# Exploring a nanobody's interface with an archaeal IMP dehydrogenase

The starting design is a 123-residue nanobody aimed at inosine-5'-monophosphate dehydrogenase from Methanosarcinales. The target sequence may represent just one domain of the enzyme.

Target: MTRGVITVPMDIPVKEVAYLMANQHVSGIAVIDHTGEIVGVISEMDMLKTVKDESLLDKPVESIMNYYVQSVKPTTSLKVAAEMMMEHGFHRLIVLSESGVGASNRPIGILSASDIVKIISQAY

Starting nanobody: QVQLVETGGGLVQAGGSLRLSCVASGGTFSIVSTGWFRQAPGKERDFVAGISNSFDRTYYQDSVKGRFTISRDNAKNTVYLQMNSLKPEDTAVYYCKAFVRDDGEYVRIYPVWGRGTLVTVSS

This is the structural model for those sequences.
């Protein structure tokens, strides 16, 4: 699990996300709405959509992000997380803190398919 | 399936007030955030105001700041938009949009749109 989450507003142009990913050497970024809530994730794979349609570069990141965000709790097993990724074709999940009261910004990391592969490689 | 229903639209003279309501219903869910958007004829849908559930934070488009107030009643799963000092340029169909959290073994966050309510501001 990668700790710390870079965020961008959902209305930032896609091209600015591309610059951020390249300059910060990150493969996944959480997307927030106007109020600061996490509403999506955008990955390097999502950015490849701009190769097919360059007009997307000037559009808001919301237009190409995974609009249906899938997230897991810190206590979710790797097996369950992997099944979720495979079933829905997601390459990463946001890990949310288990907050009972008042926690507004709860992402504690991103779990990627490559993180799971790394763990599998270490088991042998 | 979560549904959003807007009410409170209508015809009002310039300088008047209206209060819009957005009622969420259906299934087990929690609201992460709610926003109001509007679409004037021939124009794209524009953000108006938003309210977060976690941060208790509001955000307004500059053109409505000071005139519109967004608020939330969690017991009723309702978000309100109080629109004061209305102008003819506020004429539009007003839509609510919510990001909904559906907890289970996995946490899902997804958007839902209402069907809209017409606000007409006459001069």
């Amino acid at each position: 699990m990668t700790r710390g989450v870079i965020t961008v507003p959902m209305d930032i142009p896609v091209k600015e996300v591309a610059y951020l990913m390249a300059n910060q050497h990150v493969s996944g970024i959480a997307v927030i709405d106007h109020t600061g809530e996490i509403v999506g994730v955008i990955s390097e794979m999502d950015m490849l959509k701009t190769v097919k349609d360059e007009s997307l570069l000037d559009k808001p990141v919301e237009s190409i992000m995974n609009y249906y965000v899938q997230s897991v709790k810190p206590t979710t097993s790797l097996k369950v997380a992997a099944e979720m990724m495979m079933e829905h074709g997601f390459h990463r999940l946001i890990v949310l803190s288990e907050s009972g009261v008042g926690a507004s910004n709860r992402p504690i990391g991103i779990l990627s398919a490559s993180d799971i592969v790394k763990i599998i490689s270490q088991a042998y | 399936q979560v549904q959003l229903v807007e009410t409170g639209g209508g015809l009002v003279q310039a300088g008047g007030s209206l209060r819009l309501s957005c009622v969420a219903s259906g299934g087990t869910f929690s609201i992460v955030s709610t926003g109001w958007f509007r679409q004037a004829p021939g124009k794209e849908r524009d953000f108006v105001a938003g309210i977060s559930n976690s941060f208790d934070r509001t955000y307004y488009q500059d053109s409505v700041k000071g005139r519109f107030t967004i608020s939330r009643d969690n017991a009723k799963n309702t978000v309100y938009l109080q629109m004061n000092s209305l102008k003819p340029e506020d004429t539009a169909v007003y839509y609510c949009k919510a990001f909904v959290r559906d907890d289970g073994e996995y946490v899902r966050i997804y958007p839902v749109w209402g069907r809209g309510t017409l606000v007409t501001v006459s001069s």

Residues are numbered sequentially along each chain, not by an antibody scheme. All structures and effects described here come from computation, not from experiment.

The nanobody's CDR1 and CDR2 loops sit against the target loop running from D33 to E37. CDR3 lies along a target strand, forming backbone hydrogen bonds with V69 and S71, and also touches the target's Y67, Y68 and M84. Each mutant is made from, and compared with, the best design so far, called the template.

## 1. F99K

Q: The nanobody's F99, in CDR3, rests against the target's V39 and Y67. What happens with lysine here?

A: The replacement is predicted to impair binding, and the mutant cannot be placed reliably on the target. A charged, flexible chain is probably a poor substitute for a ring on this hydrophobic patch. F99 stays.

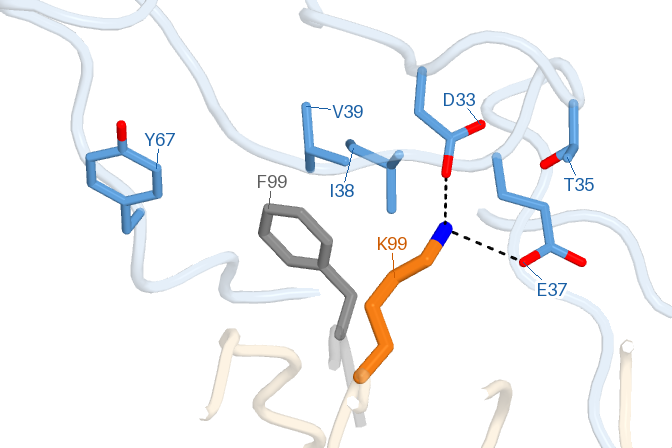
F99K near the target's V39 and Y67, with the old side chain gray, the new one orange and target residues blue. These views use one predicted model apiece and draw its polar contacts as dashes; the text goes by what most predictions agree on, which may be fewer bonds.

## 2. S54G

Q: In CDR2, S54 hydrogen-bonds to the target's E37 through both side chain and backbone, and touches S104. How does glycine compare?

A: It is predicted to be tolerated, with essentially no change. G54 keeps only the backbone bond, and the nanobody's V107 loses contact with the target's K73. The serine hydroxyl seems to add little at this stage, but with no gain the template is unchanged.

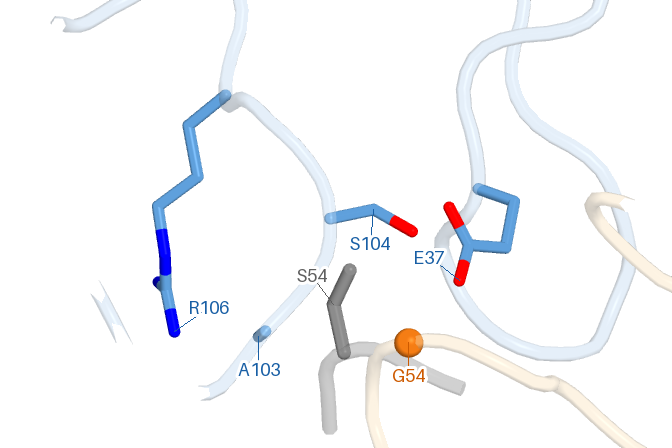
S54G beside the target's E37 and S104.

## 3. S52V

Q: S52, also in CDR2, lies against the target's T35 and E37. What does valine do?

A: Binding is predicted to be severely impaired, and no dependable binding arrangement emerges. A branched, nonpolar side chain may crowd this polar loop, so serine is retained.

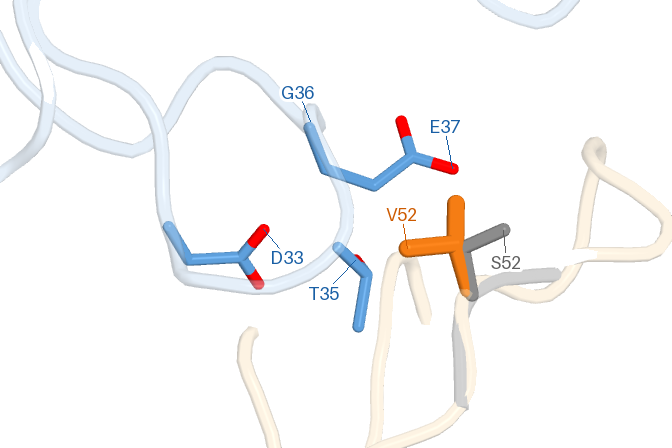
S52V overlaid on the template's pose, near the target's T35 and E37.

## 4. S33D

Q: The nanobody's S33, in CDR1, hydrogen-bonds to the target's D33 and touches E37. What is the effect of aspartate?

A: It is predicted to be very damaging and is not kept. The mutant's position on the target is uncertain. Aspartate probably both removes a hydrogen-bond donor and forces a negative charge next to two acidic residues.

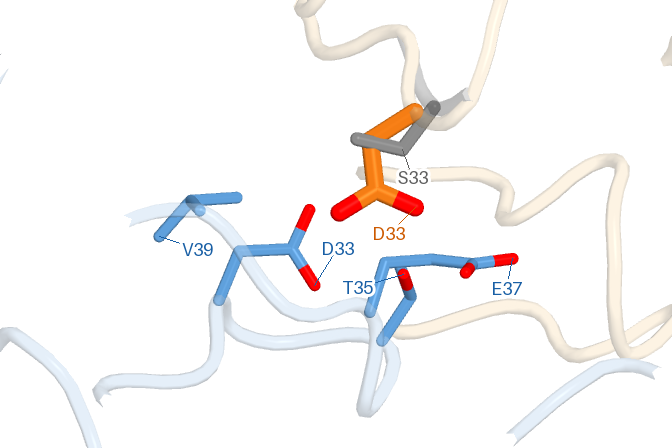
S33D overlaid on the template's pose, near the target's D33 and E37.

## 5. F55R

Q: F55 in CDR2 covers the target's G36 and E37. How does arginine fare?

A: This replacement is predicted to improve binding, and the mutant becomes the template. R55 forms a salt bridge with E37 and touches the target's R106, despite their like charges. The nanobody's S54 and I109 gain hydrogen bonds to the backbone of the target's A103 and Y67, respectively, while some CDR1 and CDR2 contacts with T35 and E37 lapse. Pairing with the glutamate likely outweighs the nearby repulsion.

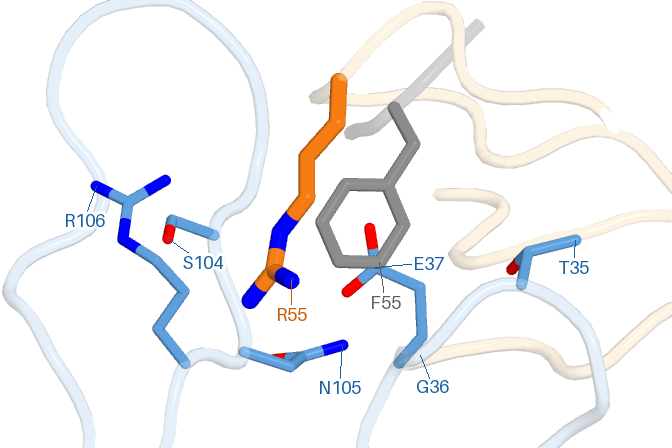
F55R among the target's G36, E37 and R106.

## 6. R108L

Q: R108 in CDR3 leans on the target's Y68. What follows from a change to leucine?

A: A large improvement in binding is predicted, and R108L joins F55R in the template. L108 touches both Y68 and Q70, and the nanobody's E105 gains a hydrogen bond to the target's H88. The losses include the salt bridge from the nanobody's K97 to the target's E62, and I109's bond to Y67. A compact hydrophobic side chain probably suits the tyrosine's surface better than a long, charged one.

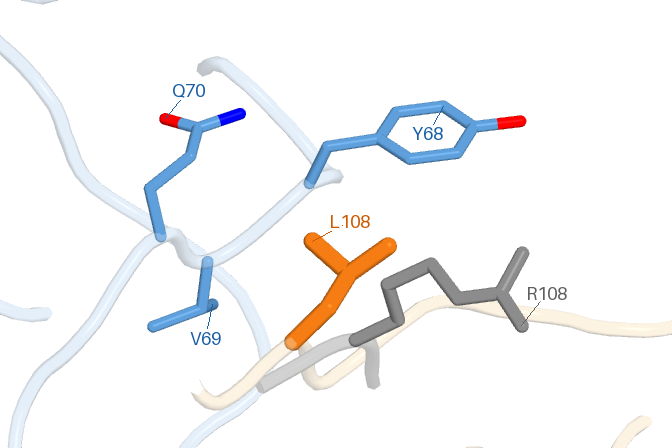
R108L beside the target's Y68 and Q70.

## 7. Y106G

Q: In the current template, CDR3's Y106 nestles among the target's Q70, M84, H88 and F90. What if it becomes glycine?

A: The change is predicted to be highly damaging, so tyrosine stays. G106 only grazes S71 and M84, and the neighbouring E105 loses its bond to H88. Small gains elsewhere apparently cannot replace the ring's broad contact, and glycine may also loosen the loop.

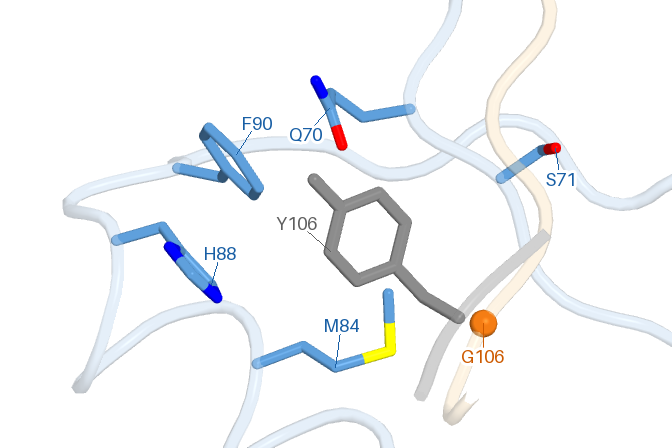
Y106G with the target's Q70, M84, H88 and F90.

## 8. S33T

Q: The nanobody's S33 bonds to the target's D33 and lies against E37. How does threonine perform?

A: It is predicted to be advantageous and is carried forward, giving the template S33T/F55R/R108L. T33 keeps serine's contacts and also presses against D33, while the adjacent V32 reaches the target's N105. The extra methyl group seems to tighten the fit without sacrificing the hydroxyl.

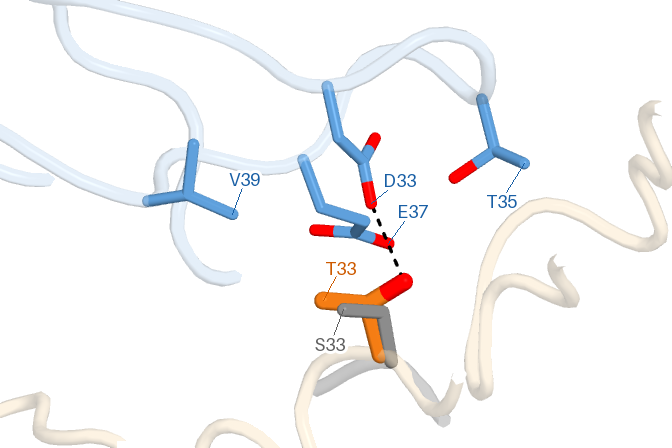
S33T next to the target's D33 and E37.

## 9. T33A

Q: T33 now hydrogen-bonds to the target's D33 and fits against both D33 and E37. What does alanine do here?

A: Alanine is predicted to impair binding greatly, and T33 remains. The nanobody adopts a different pose, with A33 against the target's Y67. Together, the variants at this position suggest that a small, neutral hydroxyl side chain helps anchor CDR1 to the acidic loop.

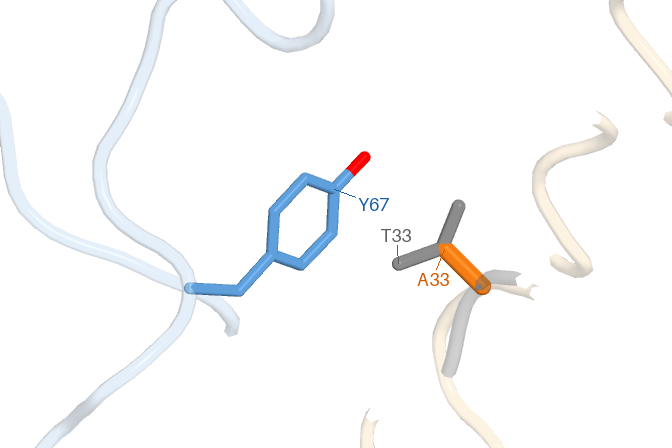
T33A near the target's Y67, with the template overlaid on the mutant's pose.

## 10. V32A

Q: V32 in CDR1 contacts the target's E37 and N105. How does alanine compare?

A: It is predicted to be strongly damaging, so valine is kept. A32 scarcely reaches either residue. The nanobody's T33 also loses its close fit against D33 and E37, and S52 its contact with E37. Valine's bulk probably helps seat both CDR1 and CDR2.

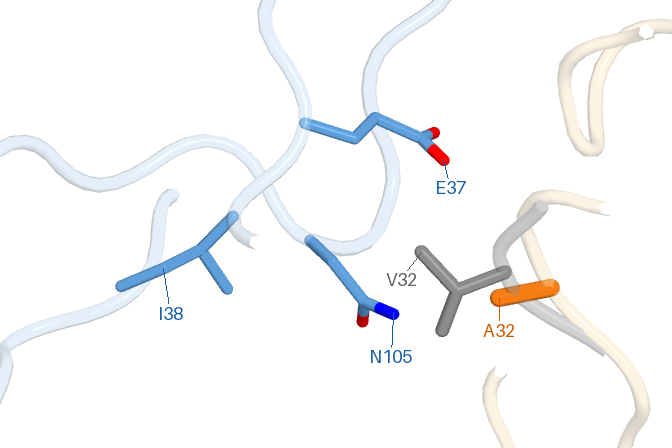
V32A beside the target's E37 and N105.

## 11. R101S

Q: R101 in CDR3 hydrogen-bonds to the target's N105 and sits near the likewise positive K73. What happens with serine?

A: Binding is predicted to be sharply impaired, and the mutant has no trustworthy placement. Serine is probably too short to reach N105, and any relief of repulsion does not appear to compensate. R101 stays.

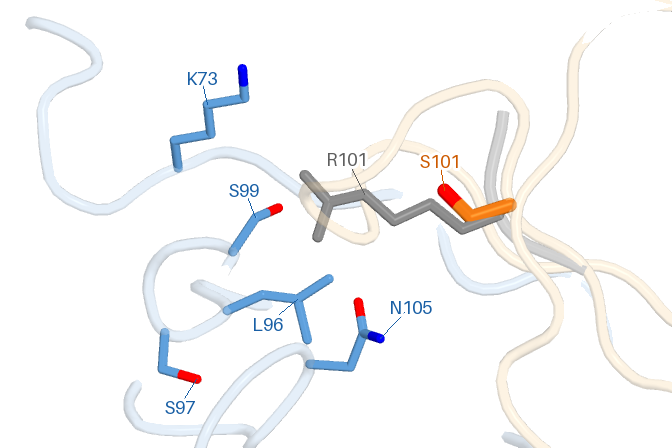
R101S overlaid on the template's pose, near the target's K73 and N105.

## 12. R101T

Q: What about threonine in place of the same arginine, with its bond to the target's N105 and proximity to K73?

A: This too is predicted to be very damaging and is set aside. T101 makes no consistent target contact, and the salt bridges from the nanobody's R55 to E37 and from its D103 to K73 disappear. Both short replacements suggest that arginine's reach helps hold the wider interface in place.

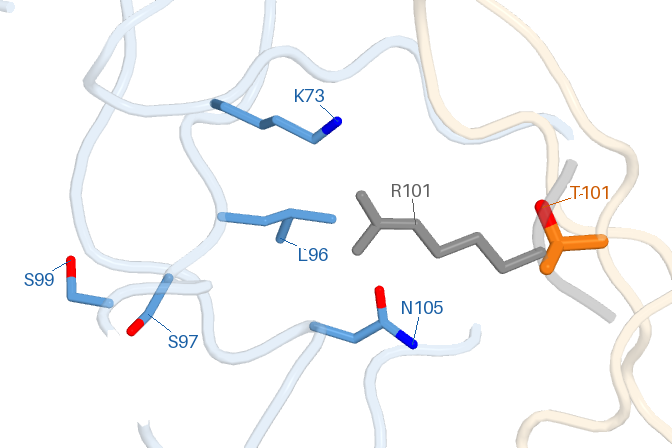
R101T with the target's K73 and N105.

## 13. I51F

Q: I51 in CDR2 only brushes the target's T35. What is the effect of phenylalanine?

A: It is predicted to impair binding and is not adopted. F51 touches T35 just as lightly. The nanobody's S52 gains contact with T35, while its T33 fits less closely against the target's D33. These shifts do not clearly explain the result, though the ring may disturb the nanobody's own packing.

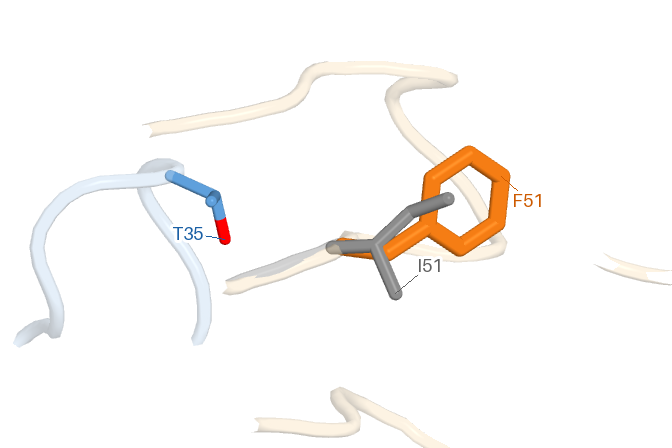
I51F near the target's T35.

## 14. Y59I

Q: Y59 in CDR2 rests against the target's H34. How does isoleucine fare?

A: The replacement is predicted to be severely damaging, leaving the binding mode unresolved. A flat aromatic ring likely meets the histidine in a way that a shorter, branched chain cannot. The template keeps Y59.

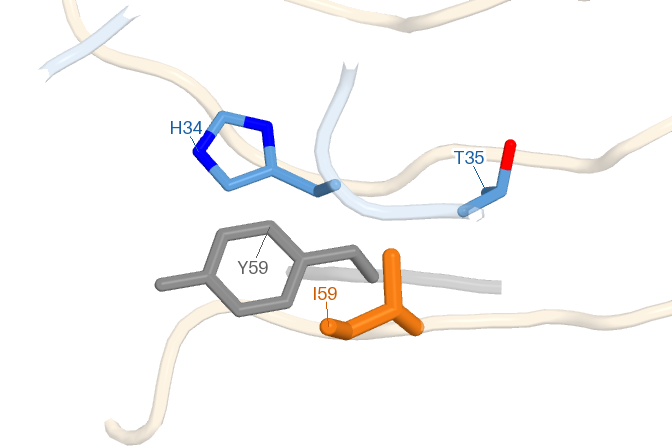
Y59I beside the target's H34 and T35.

## 15. Y110N

Q: Y110 in CDR3 lies against the target's Y68. What does asparagine do?

A: It is predicted to impair binding markedly, so Y110 is retained. The mutant cannot be positioned with any certainty. A small polar amide probably offers too little surface to replace the contact between two rings.

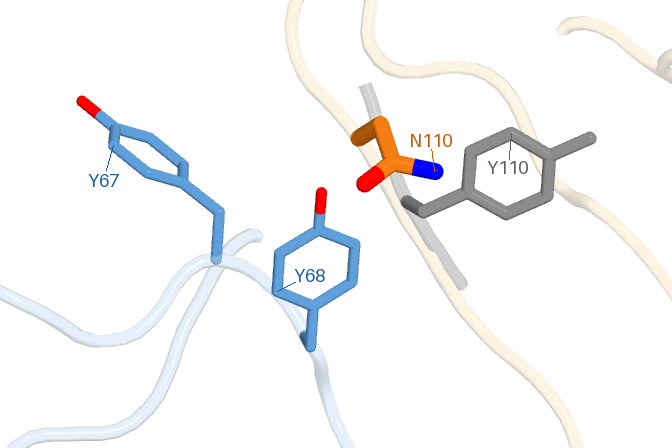
Y110N near the target's Y67 and Y68.

## 16. R57Y

Q: R57 in CDR2 contacts the target's T35. What follows from a change to tyrosine?

A: The change is predicted to be highly damaging and is dropped. The pose shifts, Y57 ends up against the target's P60 and E62, and the nanobody's R55 loses its salt bridge with E37. The rigid ring may fit poorly beside T35, although the contacts do not establish why the nanobody moves.

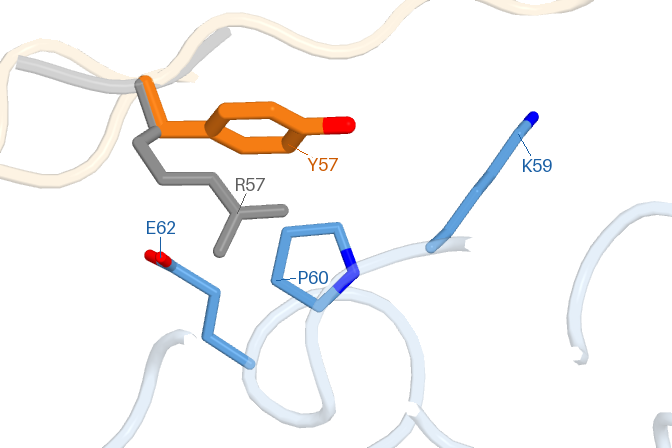
R57Y near the target's P60 and E62, with the template overlaid on the mutant's pose.

## 17. R55G

Q: R55 lies over the target's G36, forms a salt bridge with E37 and bonds to the backbone of S104, close to R106. What if it becomes glycine?

A: Binding is predicted to be heavily impaired, so arginine stays. G55 has no lasting target contact, and the pose changes. The nanobody's R57 gains a bond to the backbone of T35, but its S54 and D103 lose their links to E37 and K73. This position seems to need a substantial side chain: phenylalanine provides contact, and arginine adds a complementary charge.

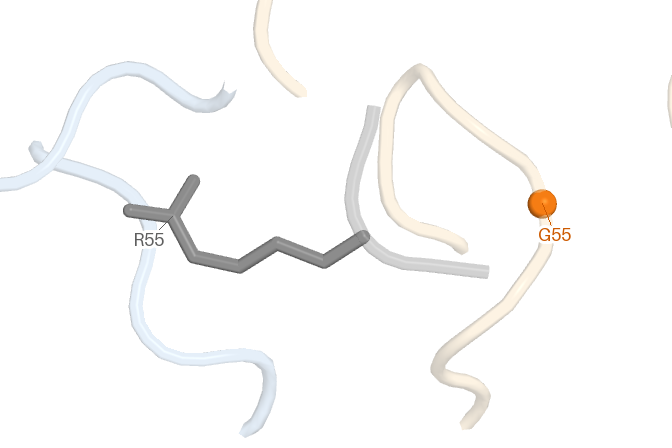
A close-up of the R55G site, with the template overlaid on the mutant's pose.

## 18. I51L

Q: How does leucine compare with I51, which makes only glancing contact with the target's T35?

A: Leucine is predicted to be tolerated, with no real change, and the template stands. L51 makes the same faint contact, and the nanobody's R55 no longer sits close to the target's R106. Given the phenylalanine result, an aliphatic side chain of about this size may be what the position needs.

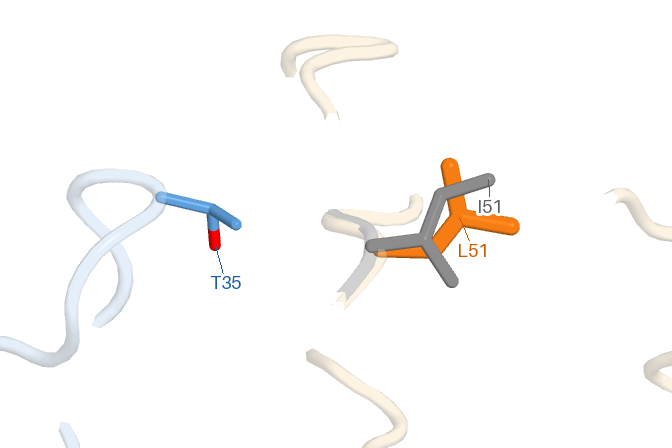
I51L near the target's T35.

## What the predictions favor

The best design overall is S33T/F55R/R108L. It is predicted to bind far better than the starting nanobody, and its interface is modelled with confidence.

Final nanobody: QVQLVETGGGLVQAGGSLRLSCVASGGTFSIVTTGWFRQAPGKERDFVAGISNSRDRTYYQDSVKGRFTISRDNAKNTVYLQMNSLKPEDTAVYYCKAFVRDDGEYVLIYPVWGRGTLVTVSS

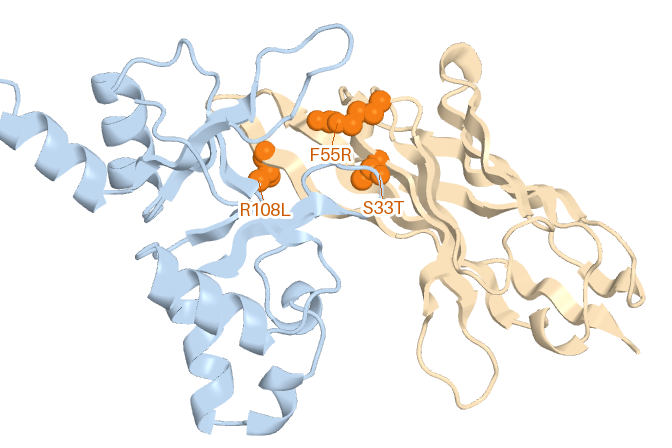
The final complex, with the target pale blue, the nanobody pale orange and the side chains that differ from the start as orange spheres.

Around the target's acidic D33–E37 loop, the predictions favor a nanobody with threonine at 33 to bond with D33, arginine at 55 to pair with E37, and valine at 32 for a close fit. They also favor keeping a small serine at 52, arginine at 57 beside T35, and tyrosine at 59 against H34. Positions 51 and 54 appear more forgiving, accepting leucine and glycine, respectively.

Along the target's strand, where the nanobody's V107 and I109 pair with the backbone, the predictions favor aromatic and hydrophobic side chains: F99 against V39 and Y67, Y106 among M84, H88 and F90, and L108 and Y110 against Y68. A long arginine at 101 reaches the target's N105.

The predictions argue against negative charge facing the acidic loop, charged side chains at 99 and 108, added bulk at 51 and 52, and a ring at 57. They also disfavor shrinking the side chains at 32, 33, 55, 59, 101, 106 and 110, which appear to hold the nanobody in place.